Researcher: The target is a CULT domain-containing protein from a Gammaproteobacteria bacterium: MADVLDKTTRETLDPKLKDLIEPSDRPRKGYLYCATCEHVIGHVADRIEVMGAHEHAMTNPYGVTHRFACYAEAPGVDVHGGPNAADTWFPGFSWRLAYCEGCGRHMGWVFERATDSFCGLIVSQIRTE

The starting binder is a nanobody: QVQLVESGGGLVQPGGSLRLSCAASGFTISKNIMGWYRQAPGKQRELVARFLYRGLADYADSVKGRFTISGDNAKNTVYLQMNSLKPEDTAVYYCNARVRRPGSKFEREDYWGQGTQVTVSS

Predicted structure:
């Protein structure tokens, strides 16, 4: 109920945003920023659960543990390289490294399978207002 | 075929105004990331203004309060209103689109217009 109302109704109740896009002086609530260069990465409204949790702590093959949150969209990241299935944390998903579009800092990963995808954003690499 | 055609550049005195237009075809501006960049001679291309999703626009610090990005979805056109122009705003201005590849939420390709010259000179 709250997801549908919050995501769909509020965002679509202002048809001017669809037809006439103007600069906003509105408070920037819920936006995610690159902790390094303050580039806008995404928004808390796009946070999702994957495998029963919004956040995960996962260890890569080099022994480094990353804490990241999962998002359905993250328009401020660039995806580099081809998909890789090796050492994936999410069975059935391949992954690609995701970098800040503004400064190139490693922000996390995009996880993809046939018709499904999400982005894991490293919590220490993002800031909120 | 993705195309971006800029217009509206020209010569203007300091303190003057110009409005740039970027007519897009081959994709829908409301579903993609649209922005304006500029490049002065001998300098790297830099962001001027960019639409982000959910109604946010991002601006370079040097243009905040003077420049306004806007769009008209019915005309599939993005604008840059430039007020209080300064000689340091002299550059070629480029429209950019980061267009989502079909079937992907995260993979995008960059497309650029040919640029329009803006010269601010007394």
């Amino acid at each position: 109920m709250a997801d549908v109302l919050d995501k769909t109704t509020r965002e679509t109740l202002d048809p001017k945003l669809k037809d006439l896009i103007e600069p906003s002086d509105r408070p920037r609530k819920g936006y995610l920023y690159c902790a390094t260069c303050e580039h806008v990465i995404g928004h808390v409204a796009d946070r999702i659960e994957v495998m029963g949790a919004h956040e995960h702590a996962m260890t890569n093959p080099y022994g480094v543990t990353h804490r990241f949150a999962c998002y359905a969209e993250a328009p401020g990241v660039d995806v580099h390289g081809g998909p890789n299935a090796a050492d994936t944390w999410f069975p059935g998903f391949s992954w690609r490294l995701a970098y800040c579009e503004g400064c190139g800092r490693h922000m996390g990963w995009v996880f993809e399978r046939a018709t499904d995808s999400f982005c894991g954003l490293i919590v220490s690499q993002i800031r909120t207002e | 075929q993705v195309q971006l055609v800029e217009s509206g550049g020209g010569l203007v005195q300091p303190g003057g105004s110009l409005r740039l237009s970027c007519a897009a075809s081959g994709f829908t501006i409301s579903k993609n990331i649209m922005g304006w960049y500029r490049q002065a001679p001998g300098k790297q291309r830099e962001l001027v203004a960019r639409f982000l999703y959910r109604g946010l626009a991002d601006y370079a610090d040097s243009v905040k309060g003077r420049f306004t990005i806007s769009g008209d979805n019915a005309k599939n056109t993005v604008y840059l209103q430039m007020n209080s122009l300064k000689p340091e705003d002299t550059a070629v201005y480029y429209c950019n689109a980061r267009v989502r590849r079909p079937g992907s939420k995260f993979e995008r390709e960059d497309y650029w217009g040919q640029g329009t010259q803006v010269t601010v000179s007394s």

Numbering runs sequentially along each chain, with no antibody scheme. How does the binder sit?

Modeller: The structures are computed, and each effect is judged from a predicted interface, without lab measurement. CDR2 lies along the target's Tyr31 and its stretch from His39 to Asp46. CDR3 sets Phe106 against the target's Val110 and Ser117 to Cys119, and forms salt bridges with the target's Asp78, Arg96 and Glu101. CDR1 reaches the target's Pro75, and the framework meets its Asp19, Ile21 and Pro23.

Researcher: Each step builds on the best design so far and is compared with it. The first swap is R98K in CDR3, where the arginine forms salt bridges with the target's Asp78 and Glu101. What happens to binding?

Modeller: Predicted binding stays about level. Lysine only grazes Glu101, but a positive charge near these acids may be enough. Arg98 stays.

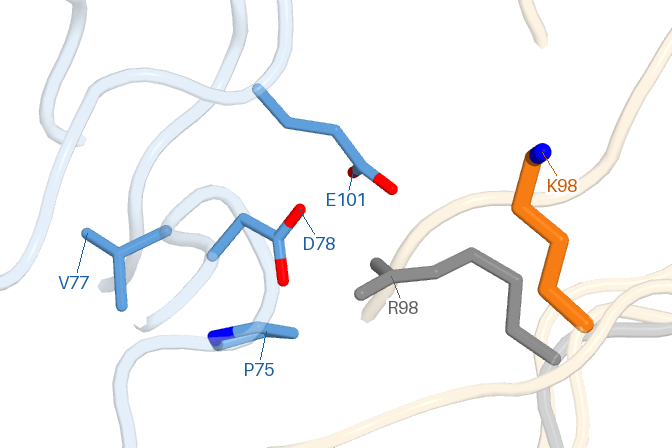
R98K near the target's Asp78 and Glu101, with the old side chain gray, the new one orange and target residues blue. In every panel, a dashed line is a polar contact in that particular model; the discussion ignores those that don't recur across predictions.

Researcher: R98G takes that same bridging side chain away altogether. Better, worse or a tie?

Modeller: Worse, by the prediction, and the binder has no reliable placement. Since lysine is tolerated, the site probably wants a long, positive side chain, though glycine may also loosen the loop. Arg98 is kept.

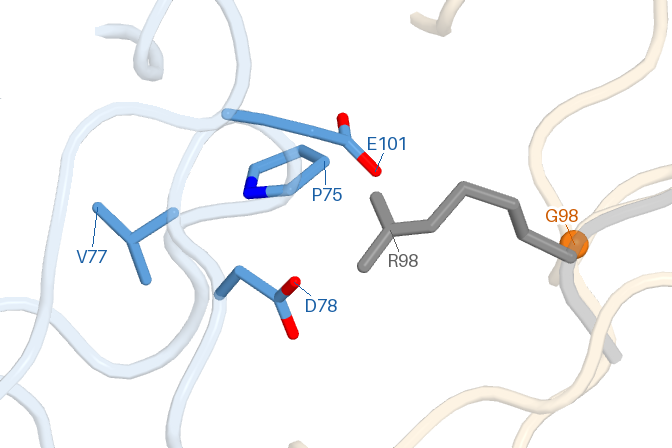
R98G beside the target's Pro75, Val77, Asp78 and Glu101.

Researcher: I33M changes a CDR1 residue resting on the target's Pro75. Is affinity enhanced?

Modeller: No, predicted affinity is comparable. Methionine just brushes Pro75, the binder shifts, and its Phe51 leaves the target's Ile21. Neither contact seems decisive. Ile33 remains.

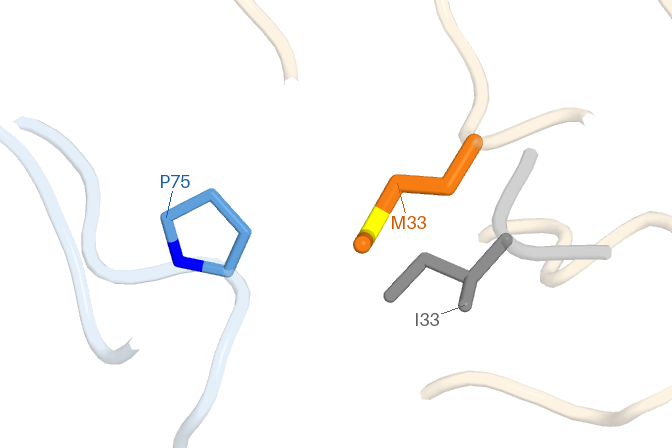
I33M next to the target's Pro75.

Researcher: In CDR2, Arg50 hydrogen-bonds to the target's His39 and pairs with its Glu101. Is binding lower or higher after R50Y?

Modeller: Lower in the model, with no trustworthy pose to inspect. Tyrosine cannot form the salt bridge, which this design may depend on. The swap is dropped.

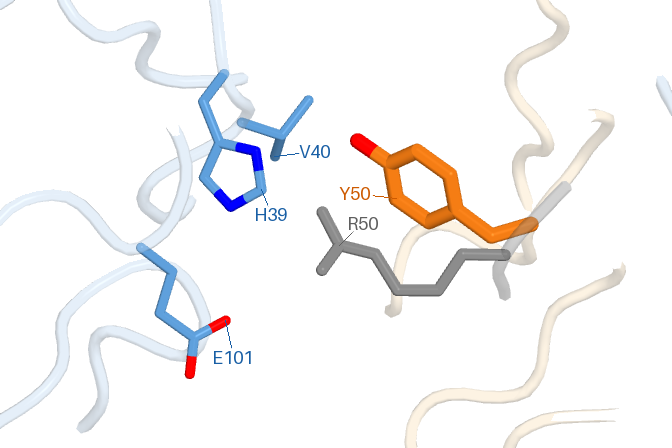
R50Y with the target's His39, Val40 and Glu101.

Researcher: The binder's Tyr53 lies against the target's Gly42, His43 and Pro75, hydrogen-bonding to Asp46 and the His43 backbone. Does Y53F leave binding unchanged?

Modeller: Yes, essentially, as predicted. Phenylalanine loses those bonds but keeps Gly42 and Pro75, and adds packing and a backbone hydrogen bond with the target's Tyr31. The ring probably matters more than the hydroxyl. Tyr53 stays.

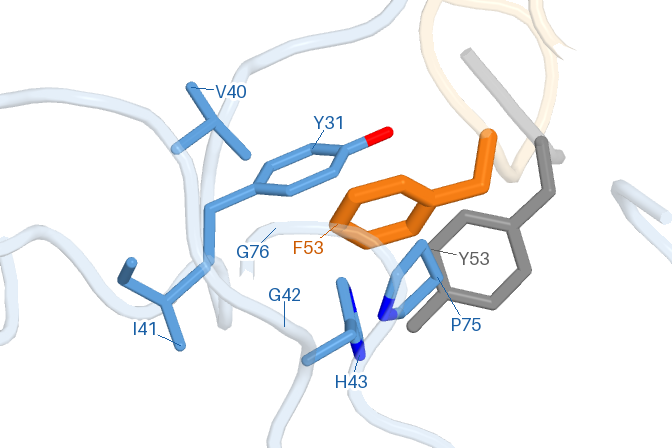
Y53F among target residues including Tyr31, Gly42, His43 and Pro75.

Researcher: Y53R and R54H come together. Tyr53 has the contacts just described, while Arg54 meets the target's Tyr31 and His43 and forms a salt bridge with its Asp46. Does this variant bind less well?

Modeller: Yes, it is expected to, and its placement is uncertain. Losing the ring, the salt bridge or both could be responsible. Neither swap is kept.

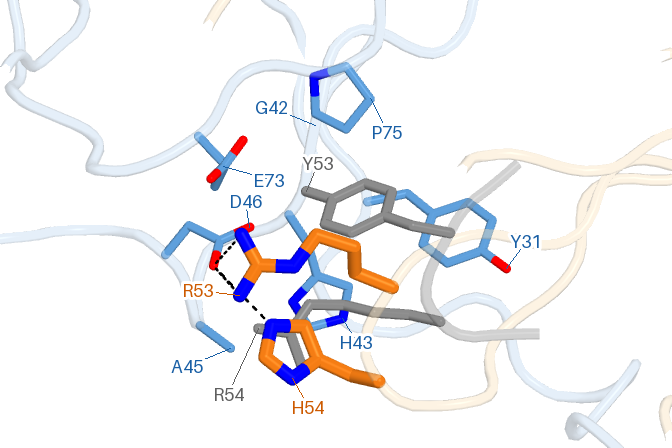
Y53R and R54H near the target's Tyr31, His43, Asp46 and Pro75.

Researcher: Ser30 in CDR1 has no lasting contact with the target. What does S30R do?

Modeller: Computed binding stays roughly level. Arginine finds no steady partner either, so the position appears peripheral. The starting design is still the best design so far.

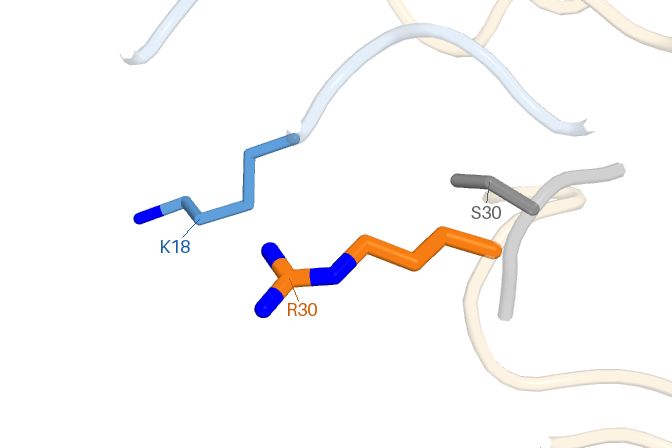
S30R with the target's Lys18.

Researcher: R50I returns to the arginine that holds the target's His39 and Glu101. How would you tag it?

Modeller: Predicted worse, again without a dependable pose. Both an aromatic and a branched replacement lose ground, suggesting that the starting design leans on those polar contacts. Arg50 stays at this step.

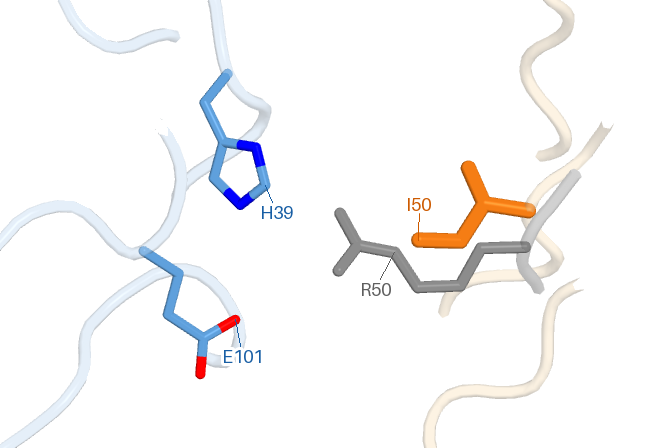
R50I beside the target's His39 and Glu101.

Researcher: Arg108 in CDR3 only skims the target's Pro75. Does R108F enhance affinity?

Modeller: Yes, predicted affinity is enhanced. Phenylalanine settles against Pro75, and an aromatic face likely suits the proline ring better than a flexible, charged chain. The binder's Asp110 also ends up near the target's Glu101, a pairing of like charges. R108F joins the best design so far.

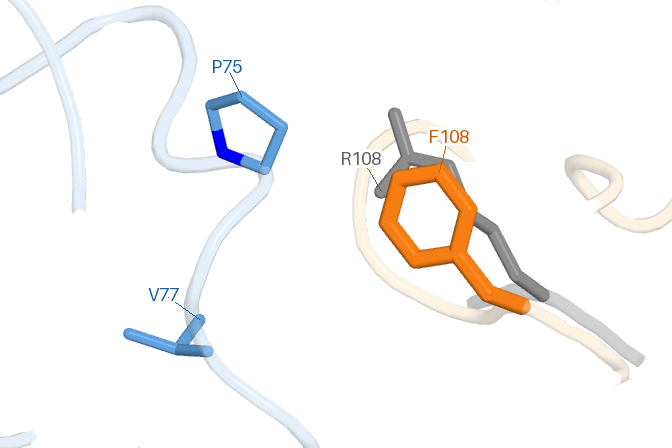
R108F by the target's Pro75 and Val77.

Researcher: Leu52 in CDR2 contacts the target's Val40. Lower or higher binding with L52F?

Modeller: Higher, the model predicts. The ring keeps Val40 and reaches the target's Tyr31, Ile41, Pro75 and Gly76, apparently filling space that leucine leaves open. The binder's Arg54 and Leu56 also gain contacts with Tyr31. L52F is carried forward.

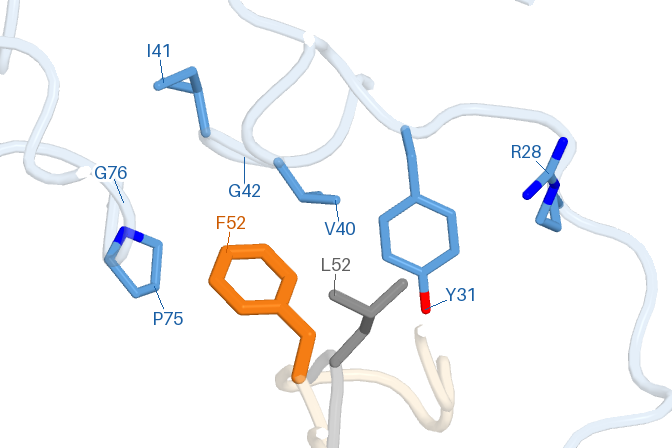
L52F amid the target's Tyr31, Val40, Ile41, Pro75 and Gly76.

Researcher: The binder's Phe106 nestles against the target's Ala72 to Ala74, Val110 and Ser117 to Cys119. Is binding unchanged by F106L?

Modeller: No, predicted binding falls sharply. Leucine retains only Val110 and Ser117, and the binder's Lys105 loses its hydrogen bonds to the target's Ala72 and Ser117 backbones. Leucine is probably too small to fill this site and steady the loop. Phe106 is retained.

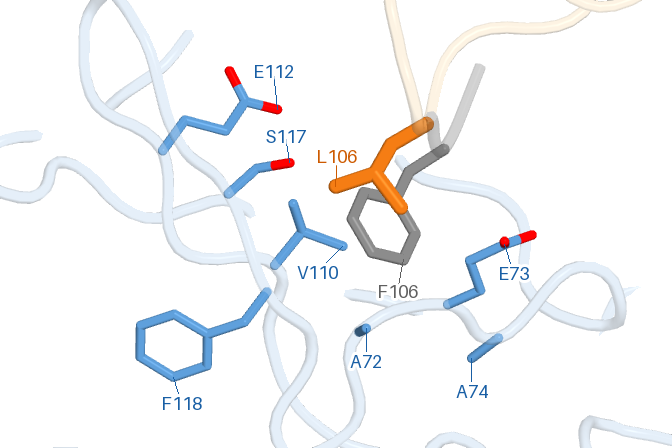
F106L with target residues including Ala72, Glu73, Val110, Ser117 and Phe118.

Researcher: Next are R50L, A57I and E109Y together. Arg50 still engages the target's His39 and Glu101, whereas Ala57 and Glu109 have no steady contacts at this stage. Does the variant bind less well?

Modeller: No, it is predicted to bind better. Leu50 lightly touches the target's Val40, Ile57 grazes its Arg28, and Tyr109 finds no regular partner. The binder shifts, losing contacts with the target's Pro23, Ala72 and Ala74. These contacts don't explain the gain, and no single swap can be credited. Perhaps Phe52 and Phe108 now make Arg50 dispensable. All three swaps are kept.

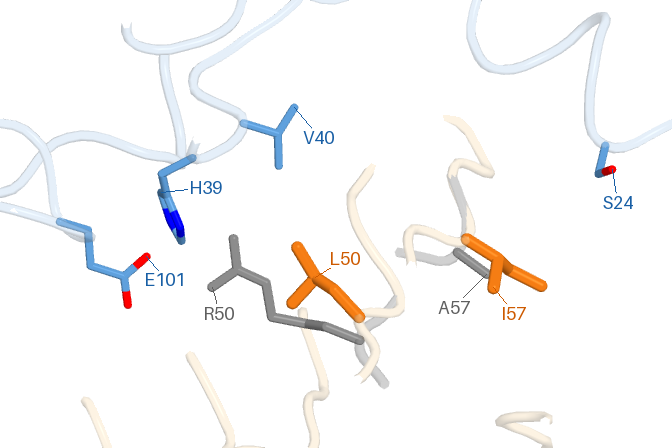
R50L and A57I with the target's Ser24, His39, Val40 and Glu101.

Researcher: Now L56Y with D110F. The binder's Leu56 touches the target's Arg28, Tyr31 and Val40, and its Asp110 sits near the similarly charged target residues Asp78 and Glu101. What becomes of binding?

Modeller: Modelled binding deteriorates greatly. Tyr56 adds a hydrogen bond to Arg28 and contact with the target's Tyr33, while Phe110 leans on Glu101. But the pose moves, and the binder's Arg98 loses its bonds to Asp78 and the target's Val77 backbone. Either ring might be crowding the interface. Both swaps are discarded.

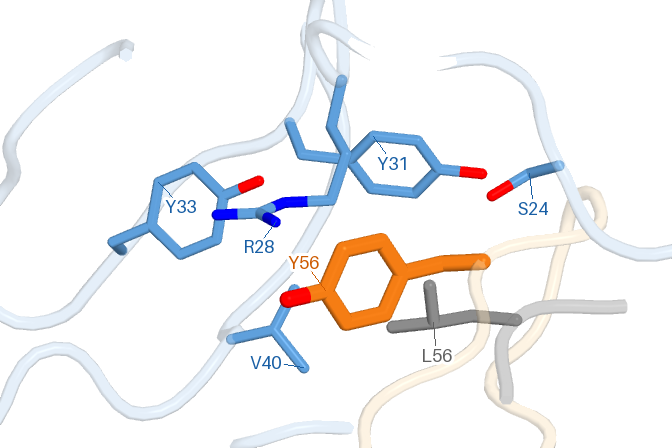
L56Y near the target's Arg28, Tyr31, Tyr33 and Val40.

Researcher: Asp58 in CDR2 just reaches the target's Tyr33. For D58E, is it better, worse or a tie?

Modeller: A predicted tie. The longer glutamate forms a salt bridge with the target's Arg28 and a hydrogen bond with Tyr33, in a shifted pose. Such bonds may gain little over bonds to water. Asp58 remains.

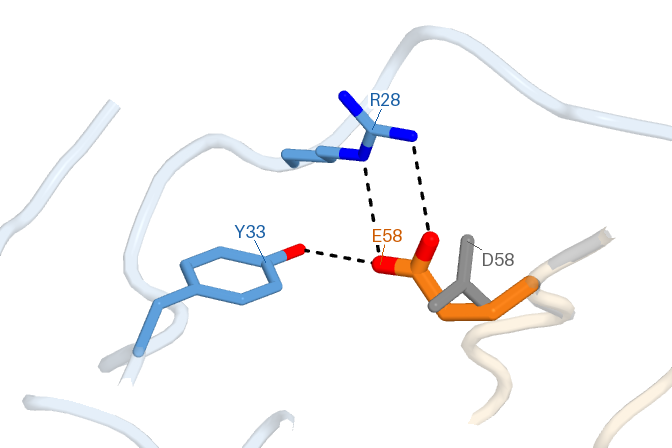
D58E with the target's Arg28 and Tyr33, the old binder laid onto the new pose.

Researcher: L50I is paired with D110N. The binder's Leu50 brushes the target's Val40, and its Asp110 still faces the target's Asp78 and Glu101. Is affinity enhanced?

Modeller: Yes, in the prediction. Ile50 likewise brushes Val40, Asn110 lightly touches both acids, and as the pose shifts the binder's Asp58 comes against the target's Arg28. Removing repulsion without adding bulk is a plausible reason, though neither swap is isolated. Isoleucine at 50 scores worse in the starting design, so context seems to matter. Both are carried forward.

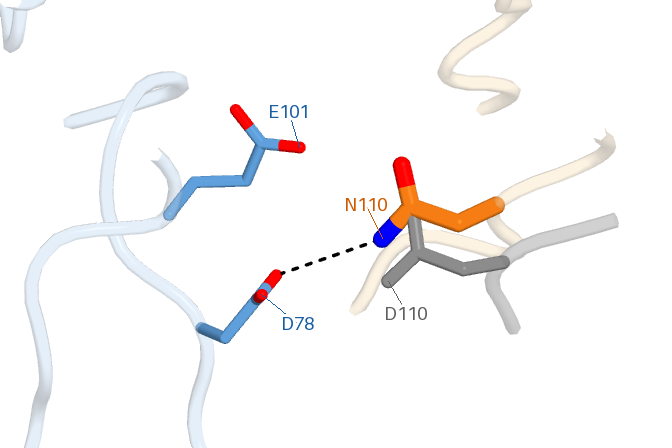
D110N beside the target's Asp78 and Glu101.

Researcher: F106Y adds a hydroxyl to the ring lying against the target's Ala72, Glu73, Val110 and Ser117 to Cys119. Is binding lower or higher?

Modeller: Much lower, as computed. Tyrosine keeps most of that packing and hydrogen-bonds to the Ala72 backbone, but the binder moves. The contacts alone don't explain so large a drop. Taken with the leucine result, it suggests a site closely matched to phenylalanine's size and nonpolar character. Phe106 stays.

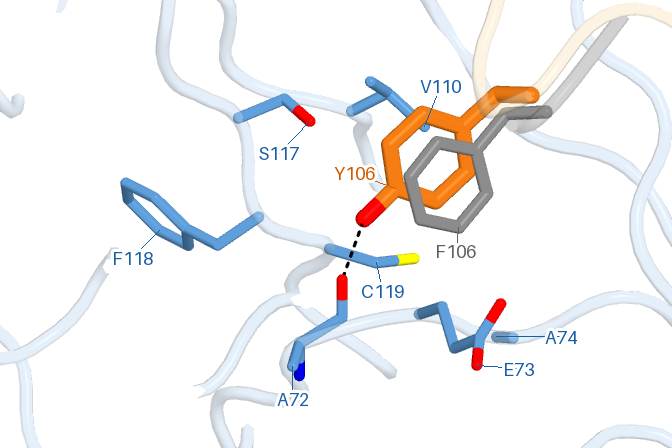
F106Y among the target's Ala72, Glu73, Val110, Ser117, Phe118 and Cys119.

Researcher: F108R and N110D restore two starting residues. Phe108 rests on the target's Pro75, and Asn110 grazes its Asp78 and Glu101. Does binding stay unchanged?

Modeller: No, predicted binding drops steeply. Arg108 makes only glancing contact with the target's Glu73 and Pro75, and Asp110 again puts negative charge near Glu101. The pose shifts, and the binder's Phe52 and Tyr53 lose some packing. Both reversals probably contribute, in unknown shares, and neither is kept.

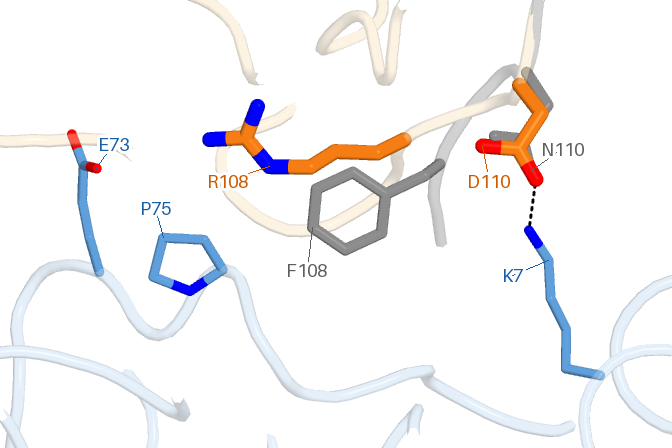
F108R and N110D with the target's Lys7, Glu73 and Pro75, the old binder laid onto the new pose.

Researcher: Which design is best overall?

Modeller: The one carrying R50I, L52F, A57I, R108F, E109Y and D110N. It has a confidently modelled interface and is predicted to bind far better than the start. Its sequence is: QVQLVESGGGLVQPGGSLRLSCAASGFTISKNIMGWYRQAPGKQRELVAIFFYRGLIDYADSVKGRFTISGDNAKNTVYLQMNSLKPEDTAVYYCNARVRRPGSKFEFYNYWGQGTQVTVSS

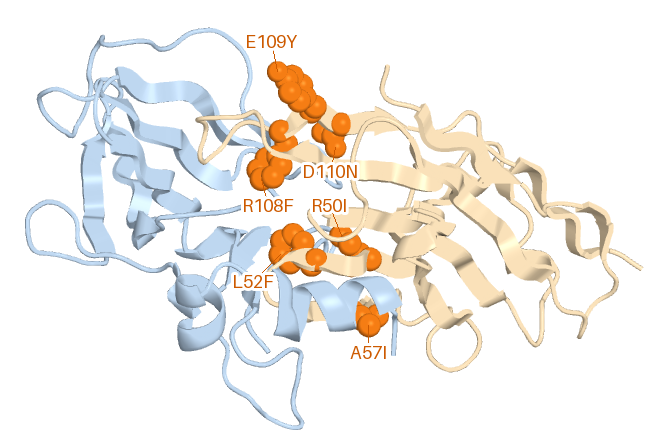
The final complex, with the target pale blue, the binder pale orange and side chains that differ from the start as orange spheres.

Researcher: What does this target want from a binder?

Modeller: The predictions favor well-fitted aromatic rings: Phe106 against the target's Val110 and Ser117 to Cys119, Phe52 between its Val40 and Pro75, Phe108 on Pro75, and tyrosine or phenylalanine at binder position 53. Around these, they favor a long positive side chain at 98 facing the target's Asp78 and Glu101, and probably a small neutral one at 110. The binder's Arg54 and Glu107 hold salt bridges to the target's Asp46 and Arg96, though neither is changed alone.

They disfavor leucine or tyrosine at binder position 106, glycine at 98, and the pairs Y53R with R54H and L56Y with D110F. Arg50 seems replaceable only once other changes are in place. An added hydrogen bond or salt bridge does not by itself promise better predicted binding.